User: The target is a LuxR-family two-component transcriptional regulator from Bacteroidota, possibly a single domain of it: MKRIIIADDHSFIRLGIIQILKDEYPTVEITEVGDGESLIKTVIQQDFDLVITDLEMPGRSGLDALVQIKLIKPSLPVLVLSIYTEELYAVRVLKAGASG
The starting nanobody, numbered sequentially along the chain, is: QVQLQESGGGLVQPGGSLRLSCAASGRIFGIRSASWFRQAPGKEREFVATAFTSDGITFYADSVQGRFTVSRDNAKNTVYLQMNSLKPEDTAVYYCAIVNGYTPFLAYIYWGQGTQVTVSS

The two are predicted to dock like this:
């Protein structure tokens, strides 16, 4: 079972990514947060296999949140969203981790 | 060239308190965040607490929430960890780390050498 956290303040894009992930991994556990502070708090409290984040969230914490997450959990993969490629990339990252 | 000096560690009985300090010196362009980590013998280093500089927002590991408080003295480039209600499982070497840089893209992480905290009766 994969555990993924998605940080994005664009609910339309987030829903699309979640649907693609659930289609590929029907048992995936997805946690959603809307800002960098919530992302950091949740990553501290729980273990994840992948972080998917948009750096253009409101406020200043997106890039600082990314740096902080890598400090706290250096081995946790982080995927930065763009509209075109990150949905496909997230699926490939999960498949590479699952199949070895 | 940033140096971090931790102090304040020692031996304390369960239920006791300690205050750790981490003084930063050298080429400090701007401390973006300051964090505490700890490592017990035979275990991986684990996150304890973080304070961001600009907005003062803090984060804590669940195991220390409500017992530990991270704070800063920006004028002295010093970070503190107040540890209350100490338990034997808090025994570890405590390390401070700072993110120093003008922007997040040009920031570097610096580590201190650690200070021993031992909680035993």
């Amino acid at each position: 079972m994969k555990r993924i956290i998605i940080a994005d303040d664009h609910s339309f894009i987030r829903l699309g990514i979640i649907q693609i992930l659930k289609d590929e991994y029907p048992t995936v556990e997805i946690t959603e947060v809307g800002d960098g502070e919530s992302l950091i708090k949740t990553v501290i409290q729980q273990d994840f296999d992948l972080v998917i984040t948009d750096l253009e969230m409101p406020g200043r914490s997106g890039l600082d949140a990314l740096v902080q997450i890598k400090l706290i959990k250096p081995s946790l993969p982080v995927l930065v969203l763009s509209i075109y490629t990150e949905e496909l990339y997230a699926v490939r990252v999960l498949k590479a981790g699952a199949s070895g | 060239q940033v140096q971090l000096q931790e102090s304040g560690g020692g031996l304390v009985q369960p239920g006791g308190s300690l205050r750790l300090s981490c003084a930063a010196s050298g080429r400090i362009f701007g401390i973006r965040s300051a964090s505490w980590f700890r490592q017990a013998p035979g275990k991986e280093r684990e996150f304890v607490a973080t304070a961001f500089t600009s907005d003062g927002i803090t984060f804590y590991a669940d195991s220390v929430q409500g017992r530990f408080t991270v704070s800063r003295d920006n004028a002295k480039n010093t970070v503190y960890l107040q540890m209350n209600s100490l338990k034997p499982e808090d025994t570890a070497v405590y390390y401070c780390a700072i993110v120093n840089g003008y922007t997040p893209f040009l920031a570097y992480i610096y580590w201190g050498q650690g200070t021993q905290v031992t909680v035993s009766s």
All structures and binding outcomes here are computed, and none has been tested experimentally.

The first trial is S54M+D55S, in the binder's CDR2 loop. Ser54 grazes the target's Arg60, and Asp55 forms a salt bridge with it. Should this pair be avoided?

Model: Yes, predicted binding drops sharply. The variant has no reliable pose. Removing the negative charge beside Arg60 is a plausible cause, though the methionine may contribute.

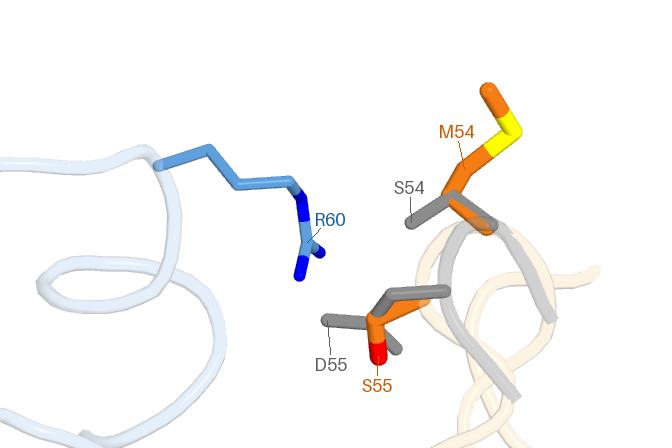
S54M+D55S overlaid on the earlier pose near Arg60, with old side chains gray, new ones orange and target residues blue. These views use one predicted model apiece and draw its polar contacts as dashes; the text counts only contacts that most of the models share.

User: Phe105, in the binder's CDR3, has no stable target contact. Does F105H weaken or strengthen predicted binding?

Model: Neither; it holds about steady. His105 only brushes the target's Leu63, so little seems to depend on this side chain. The starting sequence remains the working design.

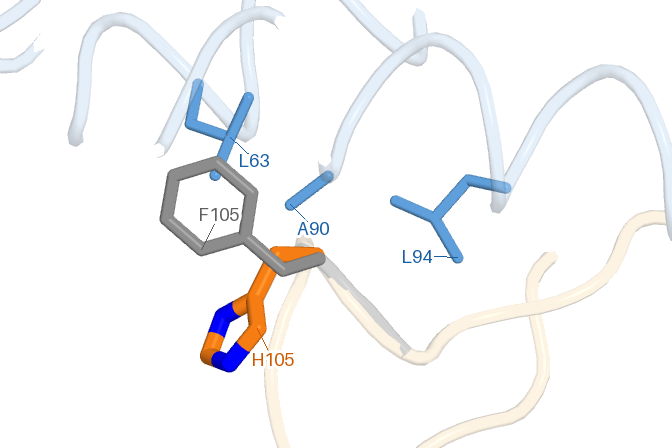
F105H with the target's Leu63, Ala90 and Leu94.

User: Next is S54D+I57T+G101D. In CDR2, Ser54 skims the target's Arg60 and Ile57 rests on its Glu37, while Gly101 in CDR3 has no lasting contact. Is this a downgrade?

Model: No, it is a predicted upgrade and becomes the working design. Asp54 adds a salt bridge to Arg60, despite lying near the target's negative Asp64. Thr57 still meets Glu37, and Asp101 makes no stable contact.

The pose shifts: the binder's Phe52, Phe105 and Leu106 gain contacts with the target's Asp64, Tyr89 and Arg92 respectively, while Pro104 loses its packing against Leu63. The added bridge may help, but this trial cannot separate the three mutations.

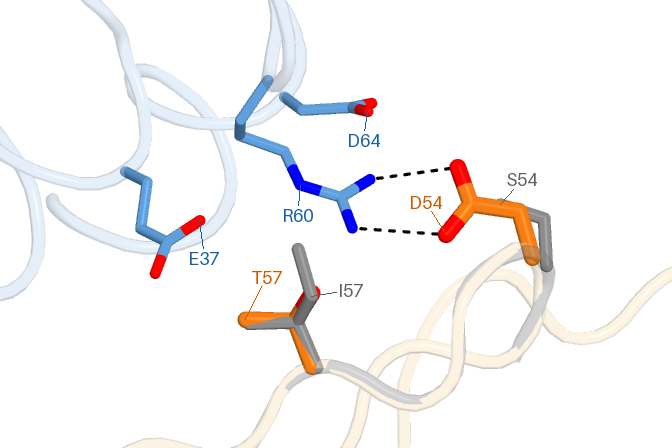
S54D and I57T with the target's Glu37, Arg60 and Asp64.

User: Tyr110, in CDR3, lies against the target's Ala96. How would binding shift with Y110V?

Model: It would probably not shift, and the working design stays. Val110 has no stable contact, and the binder's Phe105 and Trp111 leave the target's Tyr89 and Lys95. These contacts appear dispensable.

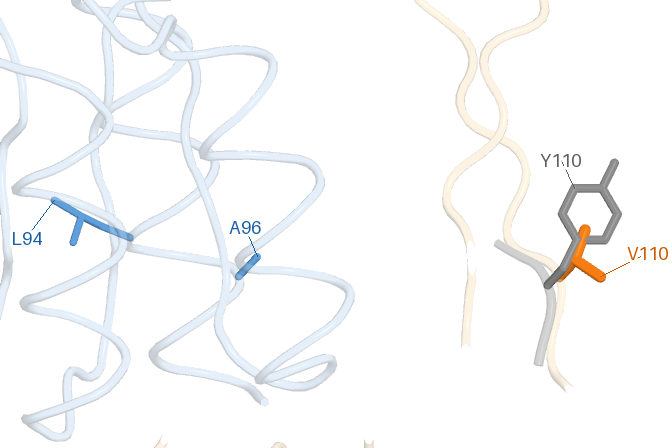
Y110V with the target's Leu94 and Ala96.

User: Arg32, in CDR1, forms a salt bridge with the target's Asp64 while near its positive Arg60, and Tyr110 touches Ala96. Does R32M+Y110L gain or lose predicted affinity?

Model: It loses predicted affinity and is set aside. Met32 lies against Asp64 and the target's Val67, and Leu110 just reaches Ala96. The binder's Asp101 now sits near the like-charged Asp64, while its Phe52, Val99 and Leu106 lose contacts with Asp64, Val67 and Arg92. Since position 110 tolerates valine, the missing salt bridge is the likelier cause.

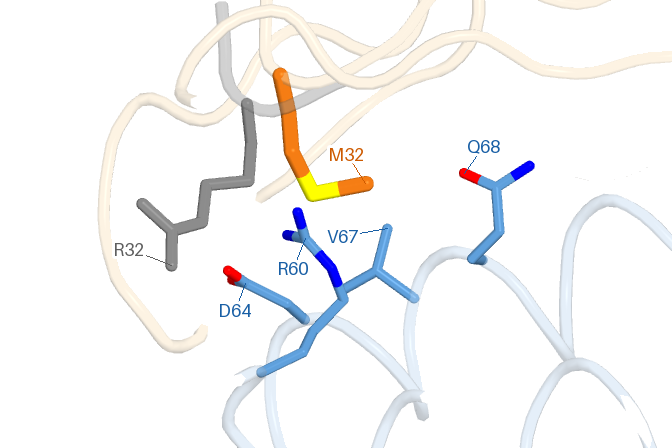
R32M with the target's Arg60, Asp64, Val67 and Gln68.

User: Ser33, in CDR1, hydrogen-bonds to the target's Gln68, and Asp55 pairs with its Arg60. Does S33A+D55Y weaken or strengthen the modelled grip?

Model: It weakens the modelled grip greatly, leaving no dependable pose, and is dropped. Alanine lacks the hydroxyl for Gln68 and tyrosine lacks the charge for Arg60, so either loss could be responsible.

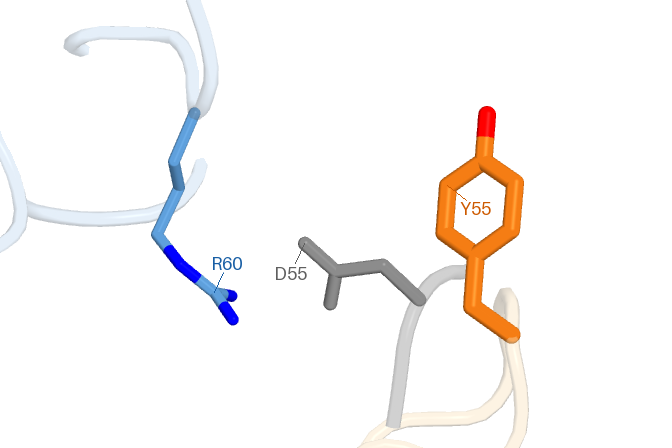
D55Y with the target's Arg60.

User: Asp54 bridges to the target's Arg60 near Asp64, and Thr57 touches Glu37. Ile109, in CDR3, contacts the target's Leu71 and Val93, with a backbone hydrogen bond to Leu94. Should D54E+T57G+I109D be avoided?

Model: Yes, predicted binding falls steeply, with no credible pose. Aspartate at 109 would put a charge against hydrophobic side chains, which is usually costly. The longer glutamate or the flexible glycine could also disturb CDR2.

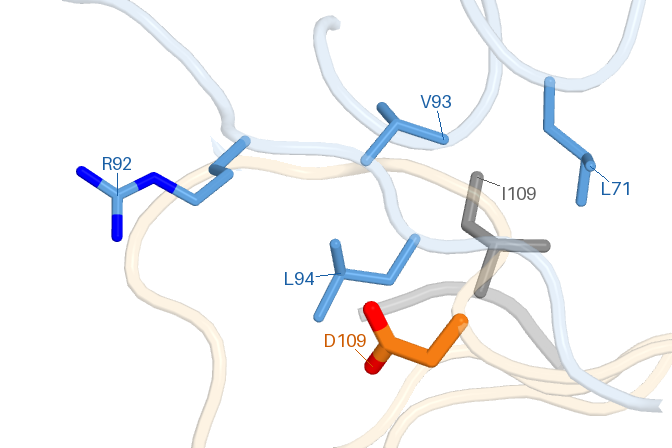
I109D overlaid on the earlier pose, with the target's Leu71, Arg92, Val93 and Leu94.

User: Pro104, in CDR3, only grazes the target's Leu63. Does P104V weaken or strengthen binding?

Model: It strengthens predicted binding and joins the working design. Val104 has no stable contact, and the binder's Phe105, Leu106 and Tyr108 let go of the target's Tyr89, Arg92 and Leu94. The contacts don't explain the gain; perhaps the loop settles better without proline's backbone constraint.

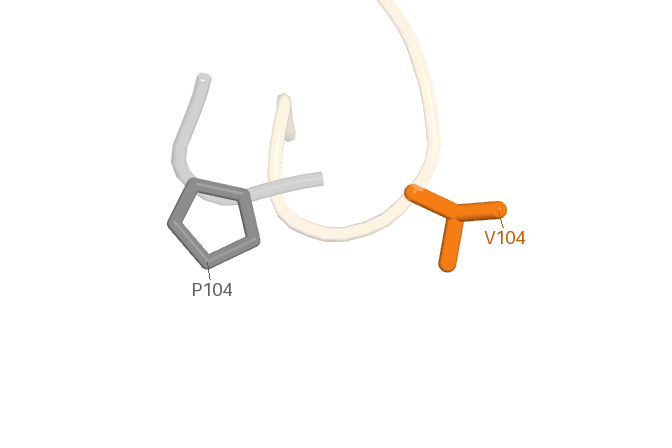
P104V, with no target residue close enough to draw.

User: Phe52, in CDR2, nestles among the target's Ile40, Arg60, Asp64 and Gln68. Is F52I a downgrade?

Model: Yes, a large predicted downgrade, and it is discarded. No convincing pose emerges. Isoleucine is also hydrophobic, so the site probably needs the reach and flat shape of the ring.

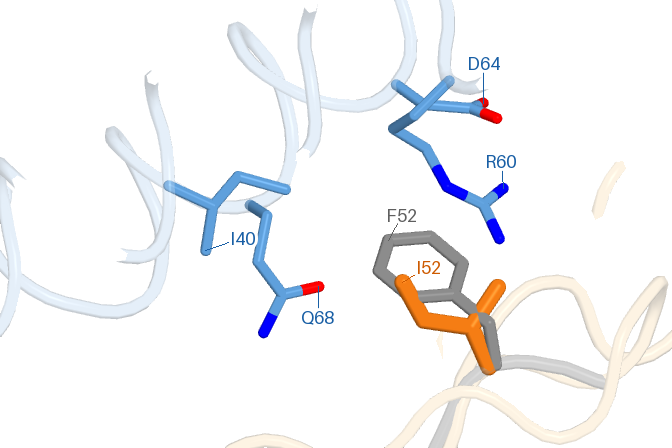
F52I overlaid on the earlier pose, with the target's Ile40, Arg60, Asp64 and Gln68.

User: Phe52 occupies that site, Asp54 pairs with the target's Arg60, and Thr57 now just brushes Glu37 and Arg60. How would binding shift with F52L+D54Y+T57I?

Model: It would likely weaken a great deal, and no trustworthy pose appears. The starting design has Ile57 and no acid at 54, which makes the lost ring or the bulky Tyr54 more suspect. The working design stays.

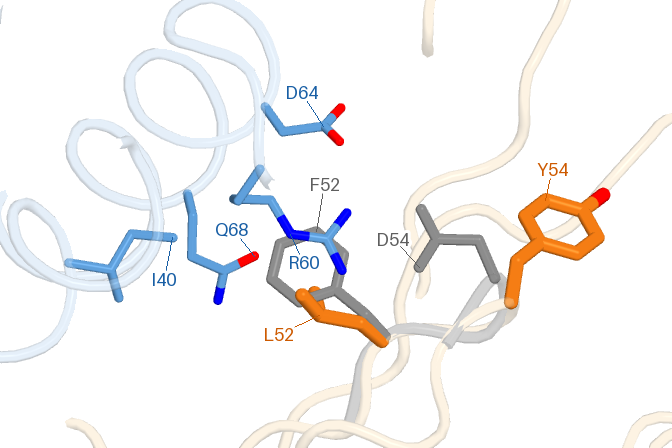
F52L and D54Y overlaid on the earlier pose, with the target's Ile40, Arg60, Asp64 and Gln68.

User: R32Y+F52G replaces the arginine paired with the target's Asp64 and the ring against Ile40, Arg60, Asp64 and Gln68. Does it gain or lose predicted affinity?

Model: It loses heavily in predicted affinity, with no reliable pose, and is rejected. Glycine would leave the ring's space empty, and tyrosine cannot form the salt bridge. Their separate costs are unknown.

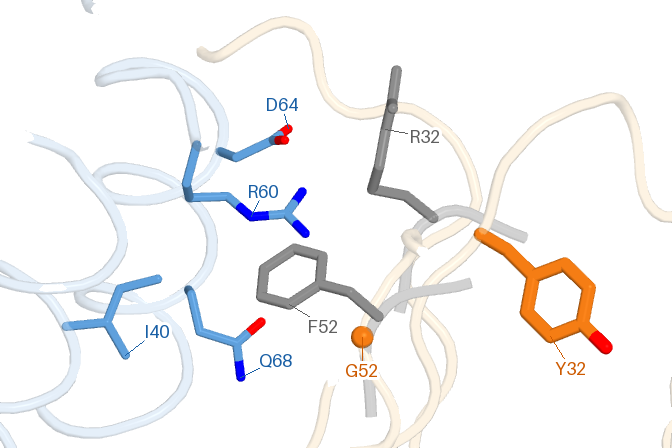
R32Y+F52G overlaid on the earlier pose, with the target's Ile40, Arg60, Asp64 and Gln68.

User: F52W puts a larger aromatic in place of the phenylalanine at that same site. Does the modelled grip tighten or loosen?

Model: It loosens in the prediction, though less than with isoleucine, so Phe52 stays. Trp52 keeps the target's Arg60, Asp64 and Gln68 but misses Ile40, and the binder's Ser33 and Ser35 lose their hydrogen bonds to Gln68. The ring seems too large to seat the same way.

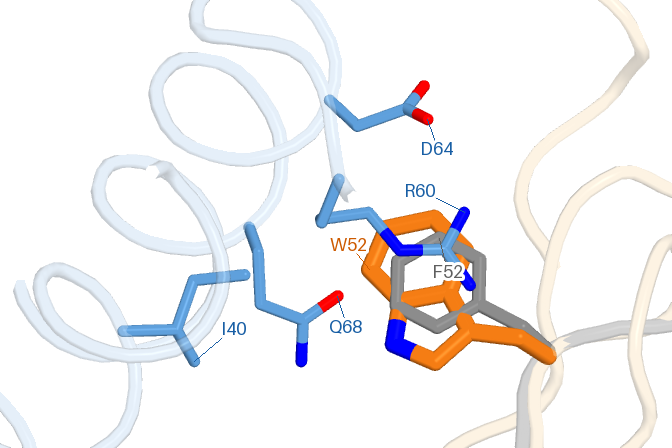
F52W with the target's Ile40, Arg60, Asp64 and Gln68.

User: Ser33 hydrogen-bonds to the target's Gln68, and Ile109 rests on its Leu71. Should S33T+I109T be avoided?

Model: No, it boosts predicted binding, and both mutations enter the working design. Thr33 keeps the hydrogen bond and also packs against Gln68, while Thr109 still meets Leu71. The binder's Ser35 loses its bond to Gln68, and Thr50 its packing there. Threonine's extra methyl may improve the fit at 33, but neither mutation is tested alone.

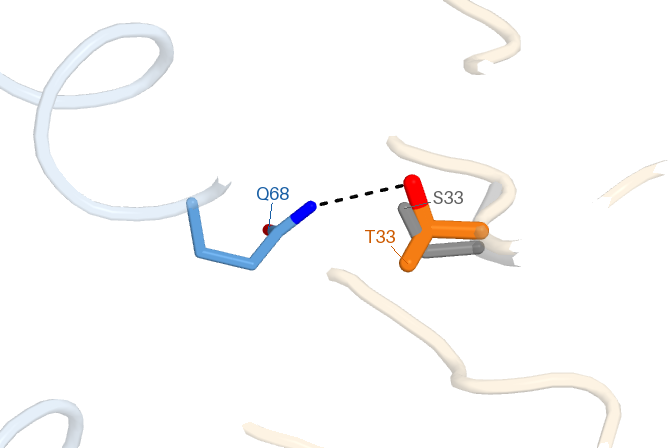
S33T with the target's Gln68.

User: Arg32 bridges to the target's Asp64 near Arg60, Thr53 in CDR2 has no stable contact, and Thr109 touches Leu71. Does R32I+T53V+T109V weaken or strengthen binding?

Model: It weakens predicted binding severely and is not kept. The pose shifts, Ile32 and Val53 make no lasting contact, and the binder's Tyr102 stops packing against Asp64. Val109 still meets Leu71, so the lost salt bridge is the leading suspect, though it is not isolated.

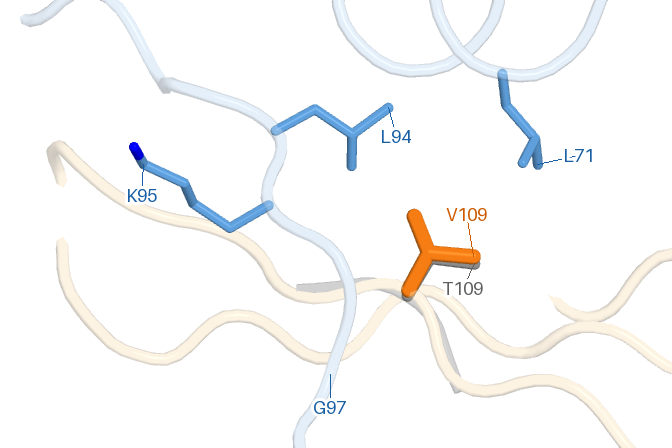
T109V with the target's Leu71, Leu94, Lys95 and Gly97.

User: Asp101 has no stable target contact, and D101G restores the starting glycine. Is that a downgrade?

Model: Yes, a large predicted downgrade, so Asp101 stays. Gly101 makes no stable contact either. The binder's Thr57 gains packing with the target's Glu37, and Val104 and Phe105 with Leu63, but Tyr102 leaves Leu63, Phe52 leaves Asp64, and Arg32 moves away from Arg60. Aspartate may hold CDR3 in a shape that glycine lets relax, so it could also have contributed to the earlier gain from S54D+I57T+G101D.

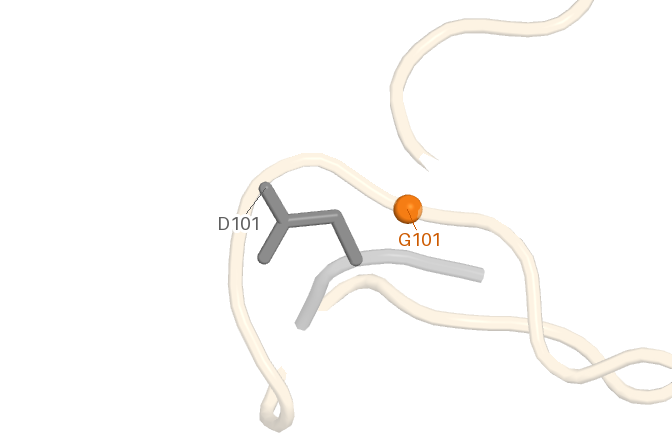
D101G, with no target residue close enough to draw.

User: Leu106 and Tyr108, both in CDR3, have no lasting target contacts. How would binding shift with L106H+Y108N?

Model: It would probably stay about the same. Neither new residue makes a stable contact, which may be why polar side chains are tolerated here. The working design is unchanged.

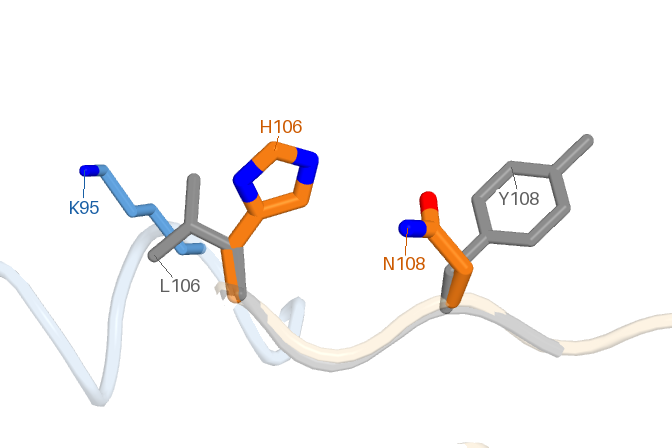
L106H+Y108N with the target's Lys95.

User: Which design is best overall?

Model: The one carrying S33T+S54D+I57T+G101D+P104V+I109T. It is predicted to bind far better than the start, with a confidently modelled interface.
Its sequence is: QVQLQESGGGLVQPGGSLRLSCAASGRIFGIRTASWFRQAPGKEREFVATAFTDDGTTFYADSVQGRFTVSRDNAKNTVYLQMNSLKPEDTAVYYCAIVNDYTVFLAYTYWGQGTQVTVSS

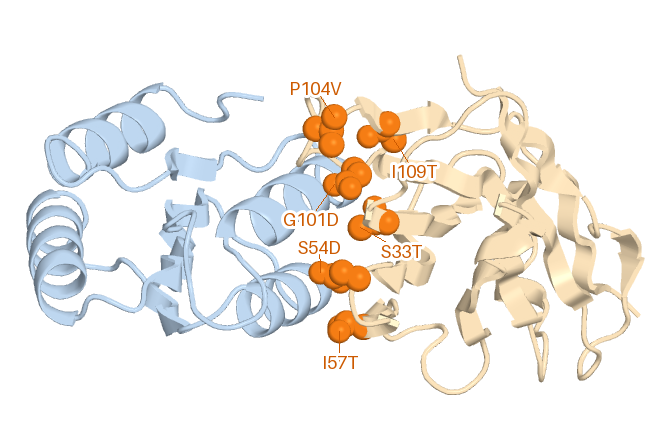
The final complex, with the target pale blue, the binder pale orange and side chains that differ from the start as orange spheres.

User: What does this target want from a binder?

Model: The predictions favor a close fit to its helical surface, with complementary charges alongside. The binder's Phe52 suits the site formed by the target's Ile40, Arg60, Asp64 and Gln68. They also favor Arg32 opposite Asp64, aspartates at 54 and 55 opposite the loop residue Arg60, and a small hydroxyl side chain at 33 for Gln68, although these positions change only alongside others.

In CDR3, Tyr102 covers the target's Leu63, Asp64 and Val67 and hydrogen-bonds to Asp64, while Thr109 meets Leu71. The binder's framework aromatics, Phe37, Phe47, Phe59 and Trp111, cover a largely hydrophobic surface including Ile40, Ile44, Leu71 and Ile72; neither they nor Tyr102 are varied. Asp101 and Val104 are favored without stable contacts, perhaps through loop shape, while 105, 106, 108 and 110 tolerate change.

The predictions argue against a smaller or larger side chain at 52 and glycine at 101, and less directly against removing the charge at 32 or 55 or placing an acid at 109.